Recognition of S-adenosylmethionine decarboxylase proenzyme by a minibinder

Target, from the Microgenomates group: MNNSNIELFGLHLMFDGYNCDPGKLDDREYVFNVIDGLREHIGMTELTKPVVVKALGNDHHDPGGLSGFVIIKESHISVHTFVKRKFVTADVYSCKQFDTNSVTNYLKKAFATEDADIFIQKRGLRYPKENLI

Starting binder, 64 residues: MTQEERDERWVEDVAREFGRYLSARRYPPGDPGVLPANAERLRRLLESAAKAELREYVARERAQ

The predicted pose of the binder on its target:
């Protein structure tokens, strides 16, 4: 059953990108702009400005990178980059519908990769539509 | 409770949960490659940053 046209209580897109451009993954200002641009791309009003912080690594298994987010009323966008592994994991959660293919394409372009795993969770499929806010 | 007190409690609660959630997304529990100090540092940084931004949001909303 294709659920793409069902009105939802909440929608969560998870994007795991591989073979990304390490220069973009390690650029704090670039990641900030990716997060802010994605929020605008899906038409959502932020509560806060995006934040991007440095995540320290170690000499063994934790490569470090950047962690960033923007808060949207009861929603969020977040990004974690793993620079030495050329890997990014991003989350877009919203209580409103958004175009998941458009978000996927935005993130692929932003991090210069065609190699990604996309996971989508739909919440409240049996929640009565007359009770939606 | 005053509106200011309600706002600050909301800021603290949201920032705390957001910091926990985001840190856990990067540093899943039980990952043997993760130094606990680095995970806790990231959690505190994210919580503090979220708190600062949410406080600015609340201040802007109340000034209108």
């Amino acid at each position: 059953m294709n659920n793409s046209n069902i009105e939802l209580f909440g929608l969560h897109l998870m994007f795991d990108g591989y073979n990304c451009d390490p220069g973009k993954l390690d650029d704090r200002e670039y990641v900030f702009n990716v997060i802010d641009g994605l929020r605008e791309h899906i038409g959502m009003t932020e509560l806060t400005k995006p934040v991007v912080v440095k995540a320290l690594g170690n000499d063994h298994h934790d490569p470090g990178g950047l962690s960033g987010f923007v808060i949207i009323k009861e929603s969020h966008i977040s990004v974690h980059t793993f620079v030495k592994r050329k890997f990014v994991t991003a989350d877009v959660y919203s209580c409103k519908q958004f175009d998941t293919n458009s978000v996927t394409n935005y993130l692929k372009k932003a991090f210069a990769t065609e190699d990604a795993d996309i996971f989508i969770q739909k919440r409240g499929l049996r929640y009565p539509k007359e009770n939606l806010i | 409770m005053t509106q200011e007190e309600r706002d600050e409690r909301w800021v603290e609660d949201v920032a705390r949960e957001f910091g926990r959630y985001l840190s856990a997304r990067r540093y899943p529990p039980g990952d043997p490659g993760v130094l606990p100090a680095n995970a806790e540092r990231l959690r505190r940084l994210l919580e503090s940053a979220a708190k600062a931004e949410l406080r600015e949001y609340v201040a802007r909303e109340r000034a209108q």

The site on this S-adenosylmethionine decarboxylase proenzyme was a surface of strands bordered by loops. Two binder helices covered a largely nonpolar patch formed by target Val51, Val53, Ala55, Phe69 and Ile71. The loop between the helices met a more polar region around target Asp62, Ser67 and His80.

Nothing was measured; all structures and effects described here were computed predictions. Each mutant was made from and compared with the working design, the best sequence up to that point. Substitutions always refer to the binder.

1. Arg26Lys, Asn38Thr, Leu46Phe and Ala49Leu were modeled together and appeared to impair binding severely. Binder Arg26 had hydrogen-bonded to target Ser67 and the backbone of Gly64, Leu66 and Thr81. Lysine cannot reproduce arginine's planar spread of donors, a plausible liability, but the mutant had no reliable placement and no single cause could be assigned.

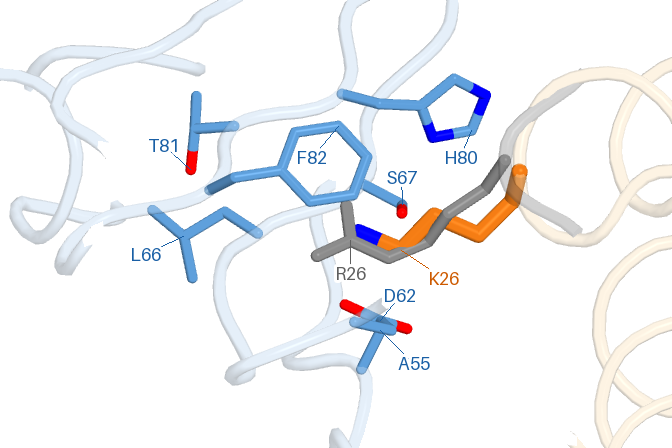
Arg26Lys is shown with the old side chain gray, the new one orange, and target residues, including Leu66, Ser67 and Thr81, blue. The close-ups each come from a single predicted structure, whose polar contacts are dashed; the text goes by what most predictions agree on, which may be fewer bonds.

2. Phe18Ala, Leu35Phe and Leu42Phe were evaluated for their effect on binding, and the prediction was strongly unfavorable. Binder Phe18 had covered target Phe69, Ile71 and His76, whereas alanine only grazed Ile71. The new Phe42 reached target Val53 and Ser67 as well as Ala55, but hydrogen bonds to target Lys54, Leu56 and Asn58 disappeared. The added packing apparently could not offset these losses.

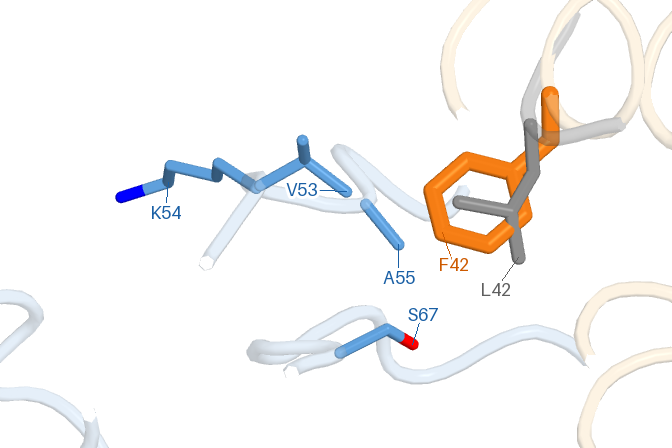
Leu42Phe is shown beside target Val53, Ala55 and Ser67.

3. Introducing Leu22Tyr, Arg26Lys, Leu35Arg and Ala50Gly sharply lowered predicted affinity, leaving no dependable model of the complex. Binder Leu22 and Ala50 had both rested on target Phe69, so this set may have disturbed the nonpolar patch along with the hydrogen bonds of binder Arg26.

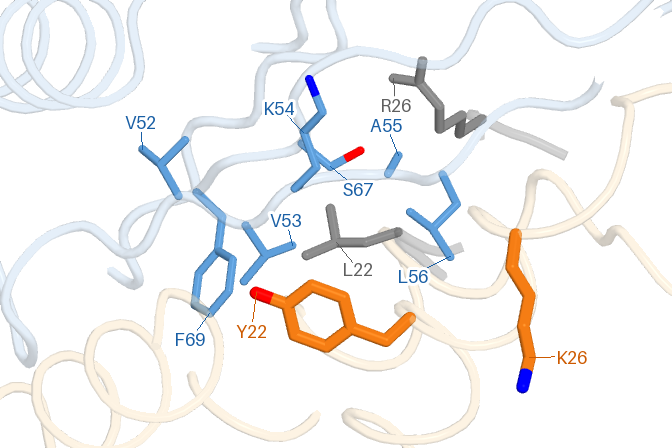
Arg26Lys and Leu22Tyr are overlaid on the earlier pose near target Ala55, Ser67 and Phe69.

4. Modeled next were Leu22Ala, Asn38Gln, Ala49Arg and Glu53Phe, which appeared to weaken binding greatly. The set shortened the leucine on target Phe69 and put a long, charged side chain where alanine had met target Val51. Either could have been costly, but the binder's position was too uncertain to tell.

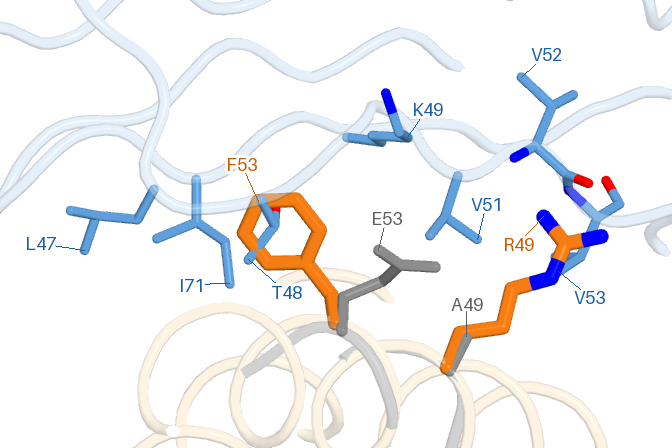
Glu53Phe and Ala49Arg are overlaid on the earlier pose near target Thr48 and Val51.

5. Tyr21Glu, Leu35Ser, Arg41His and Ala49Gly were assessed together, and the computed verdict was favorable. Binder His41 still lay against target Leu56, and binder Leu22 gained packing with target Ser78. However, position 21 no longer met target His76, the hydrogen bond to target Lys54 was lost, and positions 35 and 49 made only faint contact. The contacts did not readily explain the gain. This mutant became the working design.

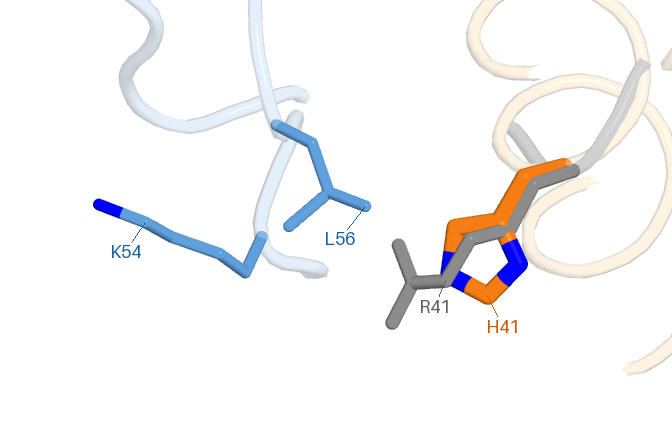
Arg41His is shown beside target Lys54 and Leu56.

6. Introducing Ala50Gly alone greatly reduced predicted affinity, and no convincing complex emerged. The alanine methyl group had rested on target Phe69. Glycine removes that group and makes a helix more flexible, and either effect could account for the loss.

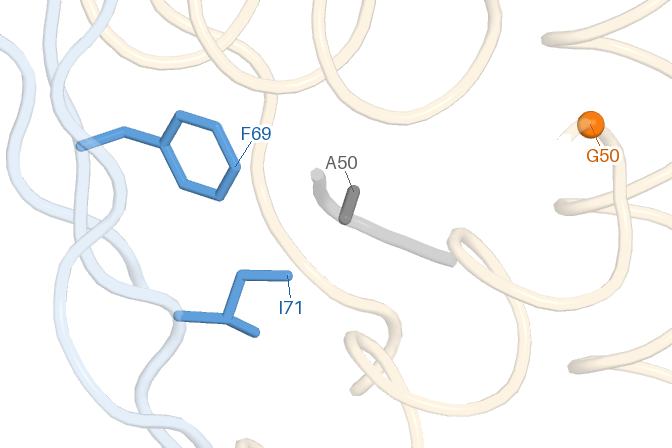
Ala50Gly is overlaid on the earlier pose near target Phe69 and Ile71.

7. When Leu22Arg, Tyr27Leu and Asn38Leu were modeled, binding appeared much weaker, with no settled orientation. A charge replaced the leucine against target Phe69 and Ser78, while nonpolar side chains replaced those hydrogen-bonding to target Asp62 and Gly57. Mismatched polarity was a likely cause.

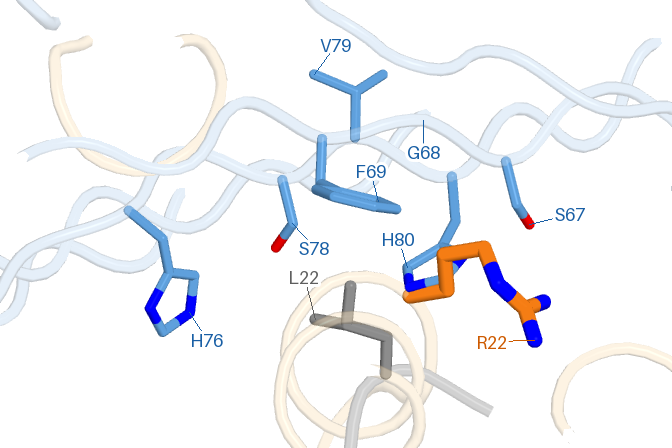
Leu22Arg is overlaid on the earlier pose near target Phe69, Ser78 and His80.

8. Val14Tyr was evaluated for its effect on binding, and the prediction was favorable. Valine, in the binder's first helix, had made no lasting contact, whereas tyrosine reached target Ile71. The larger ring probably extended coverage of the nonpolar patch. The substitution was carried forward.

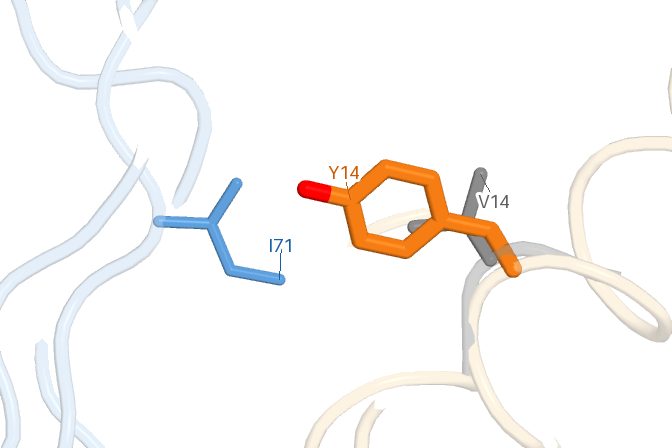
Val14Tyr is shown beside target Ile71.

9. Introducing Pro32Gly into the loop lowered predicted affinity substantially. Neither residue held a stable contact, yet binder Tyr27 lost its hydrogen bond to target Leu56, and binder Asn38 and His41 stopped packing against that residue. Proline may have supported this particular loop arrangement by restricting the backbone.

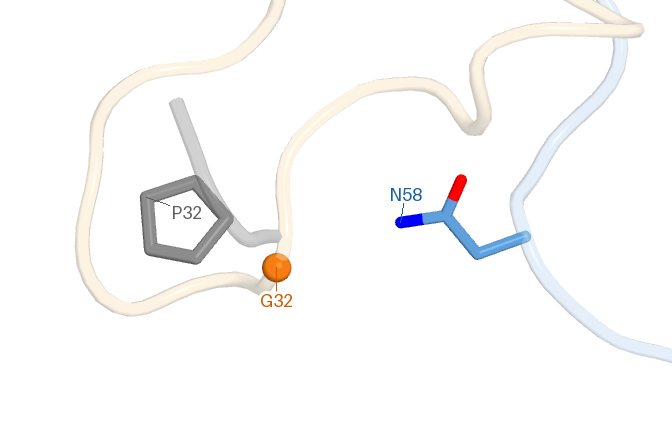
Pro32Gly is shown near target Asn58, with the old binder overlaid on the new pose.

10. Asn38Val was modeled alone and appeared to impair binding severely. In the working design, this second-helix asparagine hydrogen-bonded to target Asp62 and the Leu56 backbone. Valine's side chain can do neither, which may explain why the binder could not be placed reliably.

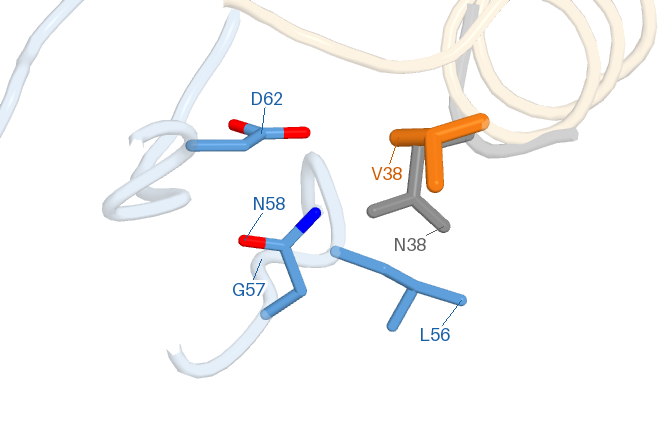
Asn38Val is overlaid on the earlier pose near target Leu56 and Asp62.

11. Leu22Asn, Tyr27Leu, Asn38Lys and Leu46Phe were assessed, and the computed effect on binding was highly unfavorable. Binder leucines 22 and 46 had met target Phe69, while binder Tyr27 and Asn38 had bonded to target Asp62. Both regions changed at once, and no trustworthy structure showed which suffered.

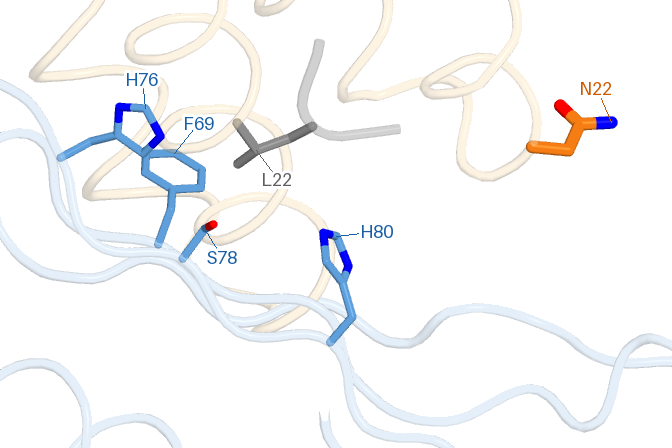
Leu22Asn is overlaid on the earlier pose near target Phe69, Ser78 and His80.

12. Introducing Gly49Ser kept predicted affinity about the same. Serine, in the second helix, settled against target Val51 and Phe69, which glycine had only brushed, but binder Glu53 lost its hydrogen bond to the target Lys49 backbone. The effects may have canceled, and glycine was retained.

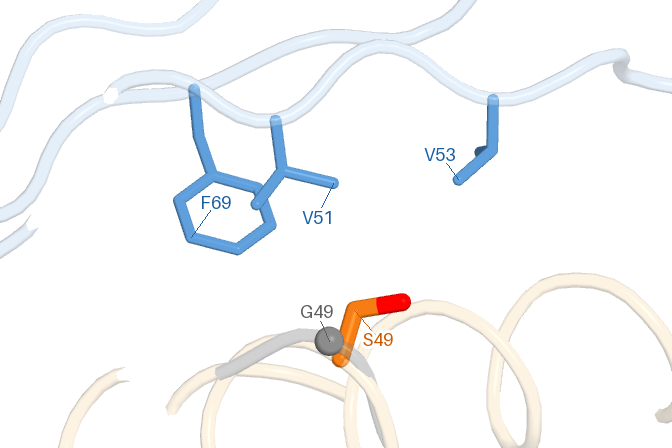
Gly49Ser is shown beside target Val51, Val53 and Phe69.

13. Glu17Asn, Arg26Tyr and Gly33Pro were modeled and appeared to impair binding. Binder Tyr26 occupied the arginine's site and bonded to the backbone of target Gly65 and Thr81, but lacked the bonds to target Gly64, Leu66 and Ser67. Hydrogen bonds from binder Leu22 to target His80 and binder Tyr27 to target Asp62 also vanished, suggesting a poorer polar fit.

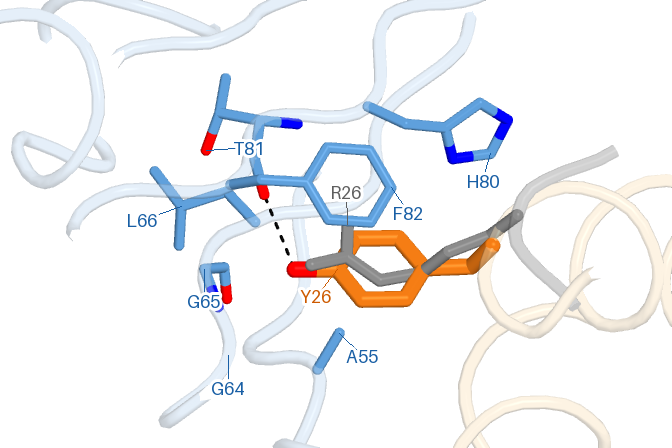
Arg26Tyr is shown among target Gly65, His80, Thr81 and Phe82.

14. Phe18Leu, Tyr27Arg and Pro32Gly were evaluated together, and the prediction was favorable. Binder Leu18 preserved the packing with target Phe69, Ile71 and His76. Position 27 gave up its bonds to target Leu56 and Asp62, while binder Pro28 now met target Pro63 and Phe82, and binder Pro29 met target Arg85. Pro32Gly, damaging alone, may have suited a different loop arrangement once the tyrosine was gone. All three entered the working design, their separate contributions unresolved.

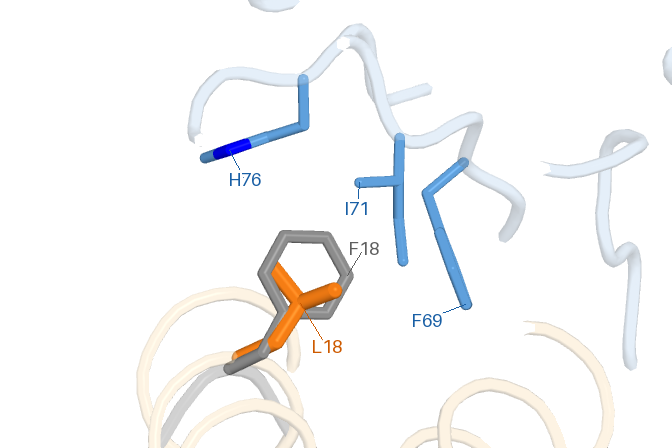
Phe18Leu is shown beside target Phe69, Ile71 and His76.

15. Introducing Arg26Pro, Arg27Tyr, Val34Ile and Gly49Ser sharply reduced predicted affinity. Binder Pro26 merely skimmed target Phe82 and, having no donor, replaced none of the arginine's hydrogen bonds. That loss probably contributed, although binder Leu18 also left target Phe69, and position 34 left target Asp62.

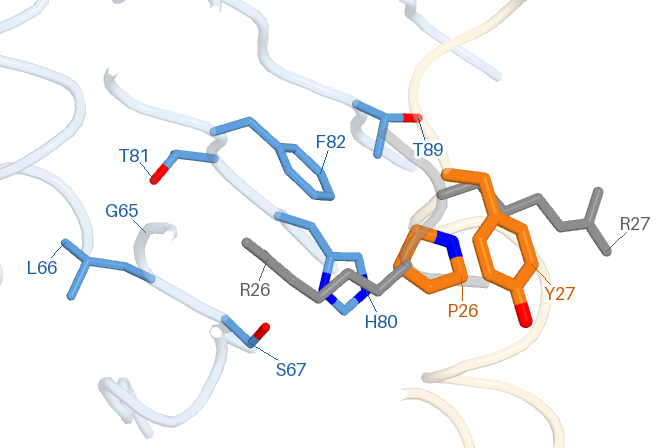
Arg26Pro and Arg27Tyr are shown near target Ser67, His80 and Phe82.

16. In the model, Arg27Gln, Asn38Pro, Leu42Arg and Leu45Trp appeared to weaken binding greatly, and the binding mode was unresolved. Proline removed the amide that bonded to target Asp62, arginine brought charge to a position facing target Ala55, and tryptophan added bulk by target Val53. Any of these might have interfered.

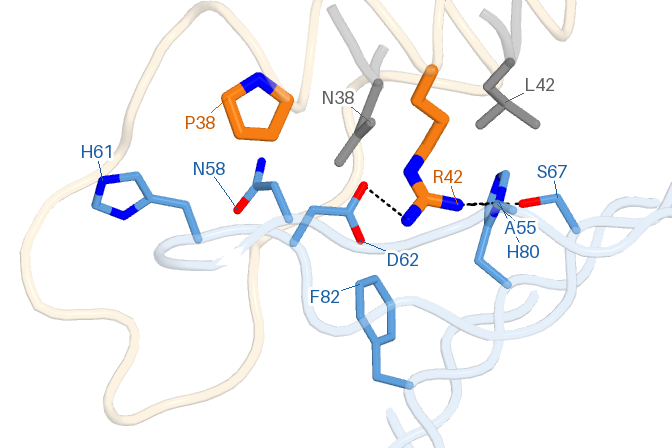
Leu42Arg and Asn38Pro are overlaid on the earlier pose near target Ala55, Asp62 and Ser67.

17. Arg26Phe, Arg27Met, Glu53Tyr and Tyr57Lys were assessed, and the prediction was strongly unfavorable, with no credible bound structure. Phenylalanine lacks the side-chain donors of binder Arg26, but the second helix's contacts with target Leu47, Thr48 and Lys49 may also have suffered.

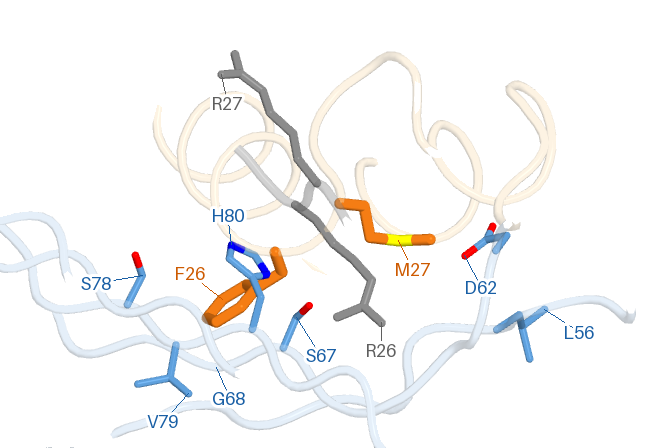
Arg26Phe and Arg27Met are overlaid on the earlier pose near target Asp62, Ser67 and His80.

18. Introducing Arg27Glu, Ala50Val, Glu53Gln and Leu54Met greatly lowered predicted affinity. The substituted helix positions kept their packing partners, but binder Gln53 lacked the bond to target Lys49. Binder Leu18, Arg26 and Pro28 lost contacts with target Phe69, Ser67 and Pro63, respectively. Charge reversal in the loop or extra bulk at position 50 may have shifted the fit.

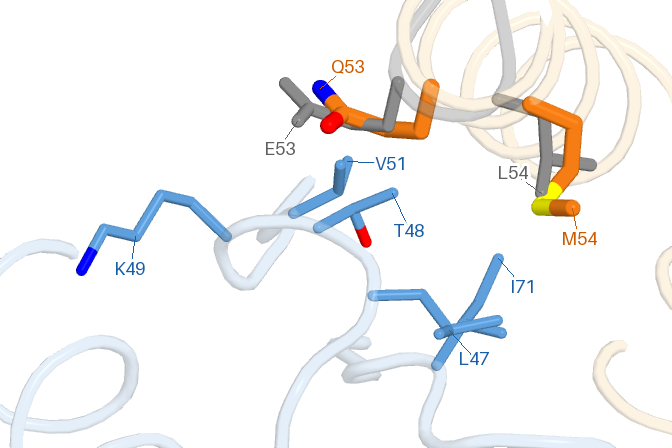
Glu53Gln and Leu54Met are shown near target Thr48, Lys49 and Ile71.

19. Arg26Tyr was modeled alone and appeared to impair binding. Tyrosine retained the packing with target Ala55, His80 and Phe82 but lost the hydrogen bonds to target Leu66, Ser67 and Thr81. Binder Val34 and Ser35 also disengaged from target Asp62. Filling this site seemed insufficient without arginine's donors.

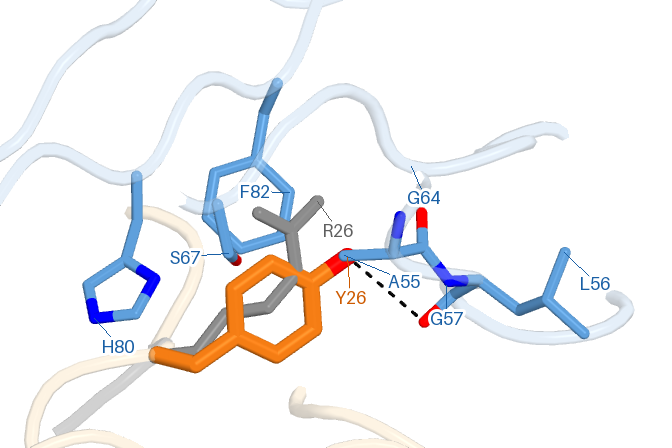
Arg26Tyr is shown among target Ala55, Ser67, His80 and Phe82.

The best design was mutant 14, which carried Val14Tyr, Phe18Leu, Tyr21Glu, Tyr27Arg, Pro32Gly, Leu35Ser, Arg41His and Ala49Gly. It was predicted to bind far better than the starting binder, and its interface was modeled with confidence.

Final binder: MTQEERDERWVEDYARELGRELSARRRPPGDGGVSPANAEHLRRLLESGAKAELREYVARERAQ

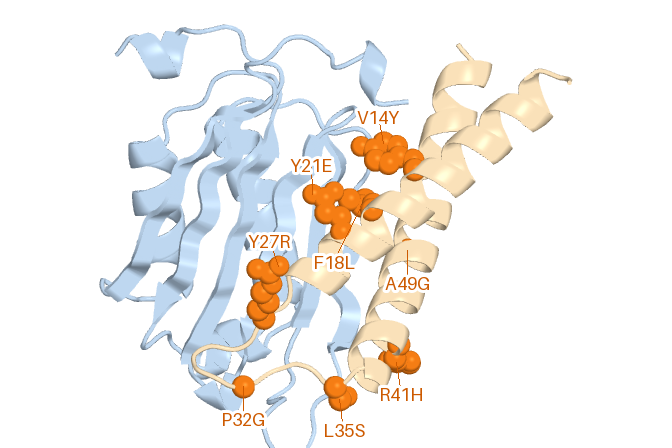
The final complex is shown with the target pale blue, the binder pale orange, and side chains that differ from the start as orange spheres.

Across the target's strands, the predictions favored nonpolar packing: binder Leu18, Leu22, Leu46 and Ala50 around target Phe69, and an aromatic residue at binder position 14 joining Leu54 on target Ile71. Binder Leu42, Leu45, Glu53 and Tyr57 extended the interface, although they were varied only in groups. In the polar region, the predictions favored arginine at binder position 26, bonding to target Ser67 and nearby backbone, and asparagine at 38, bonding to target Asp62. Binder Pro28 and Pro29 added packing near target Phe82 and Arg85.

The clearest choices to avoid were tyrosine at binder position 26, valine at 38 and glycine at 50. Charged or polar replacements for the interface leucines were also disfavored, on the weaker evidence of combined substitutions. The loop was best treated as a unit, since glycine at 32 was disfavored alone but accepted alongside Leu18 and Arg27.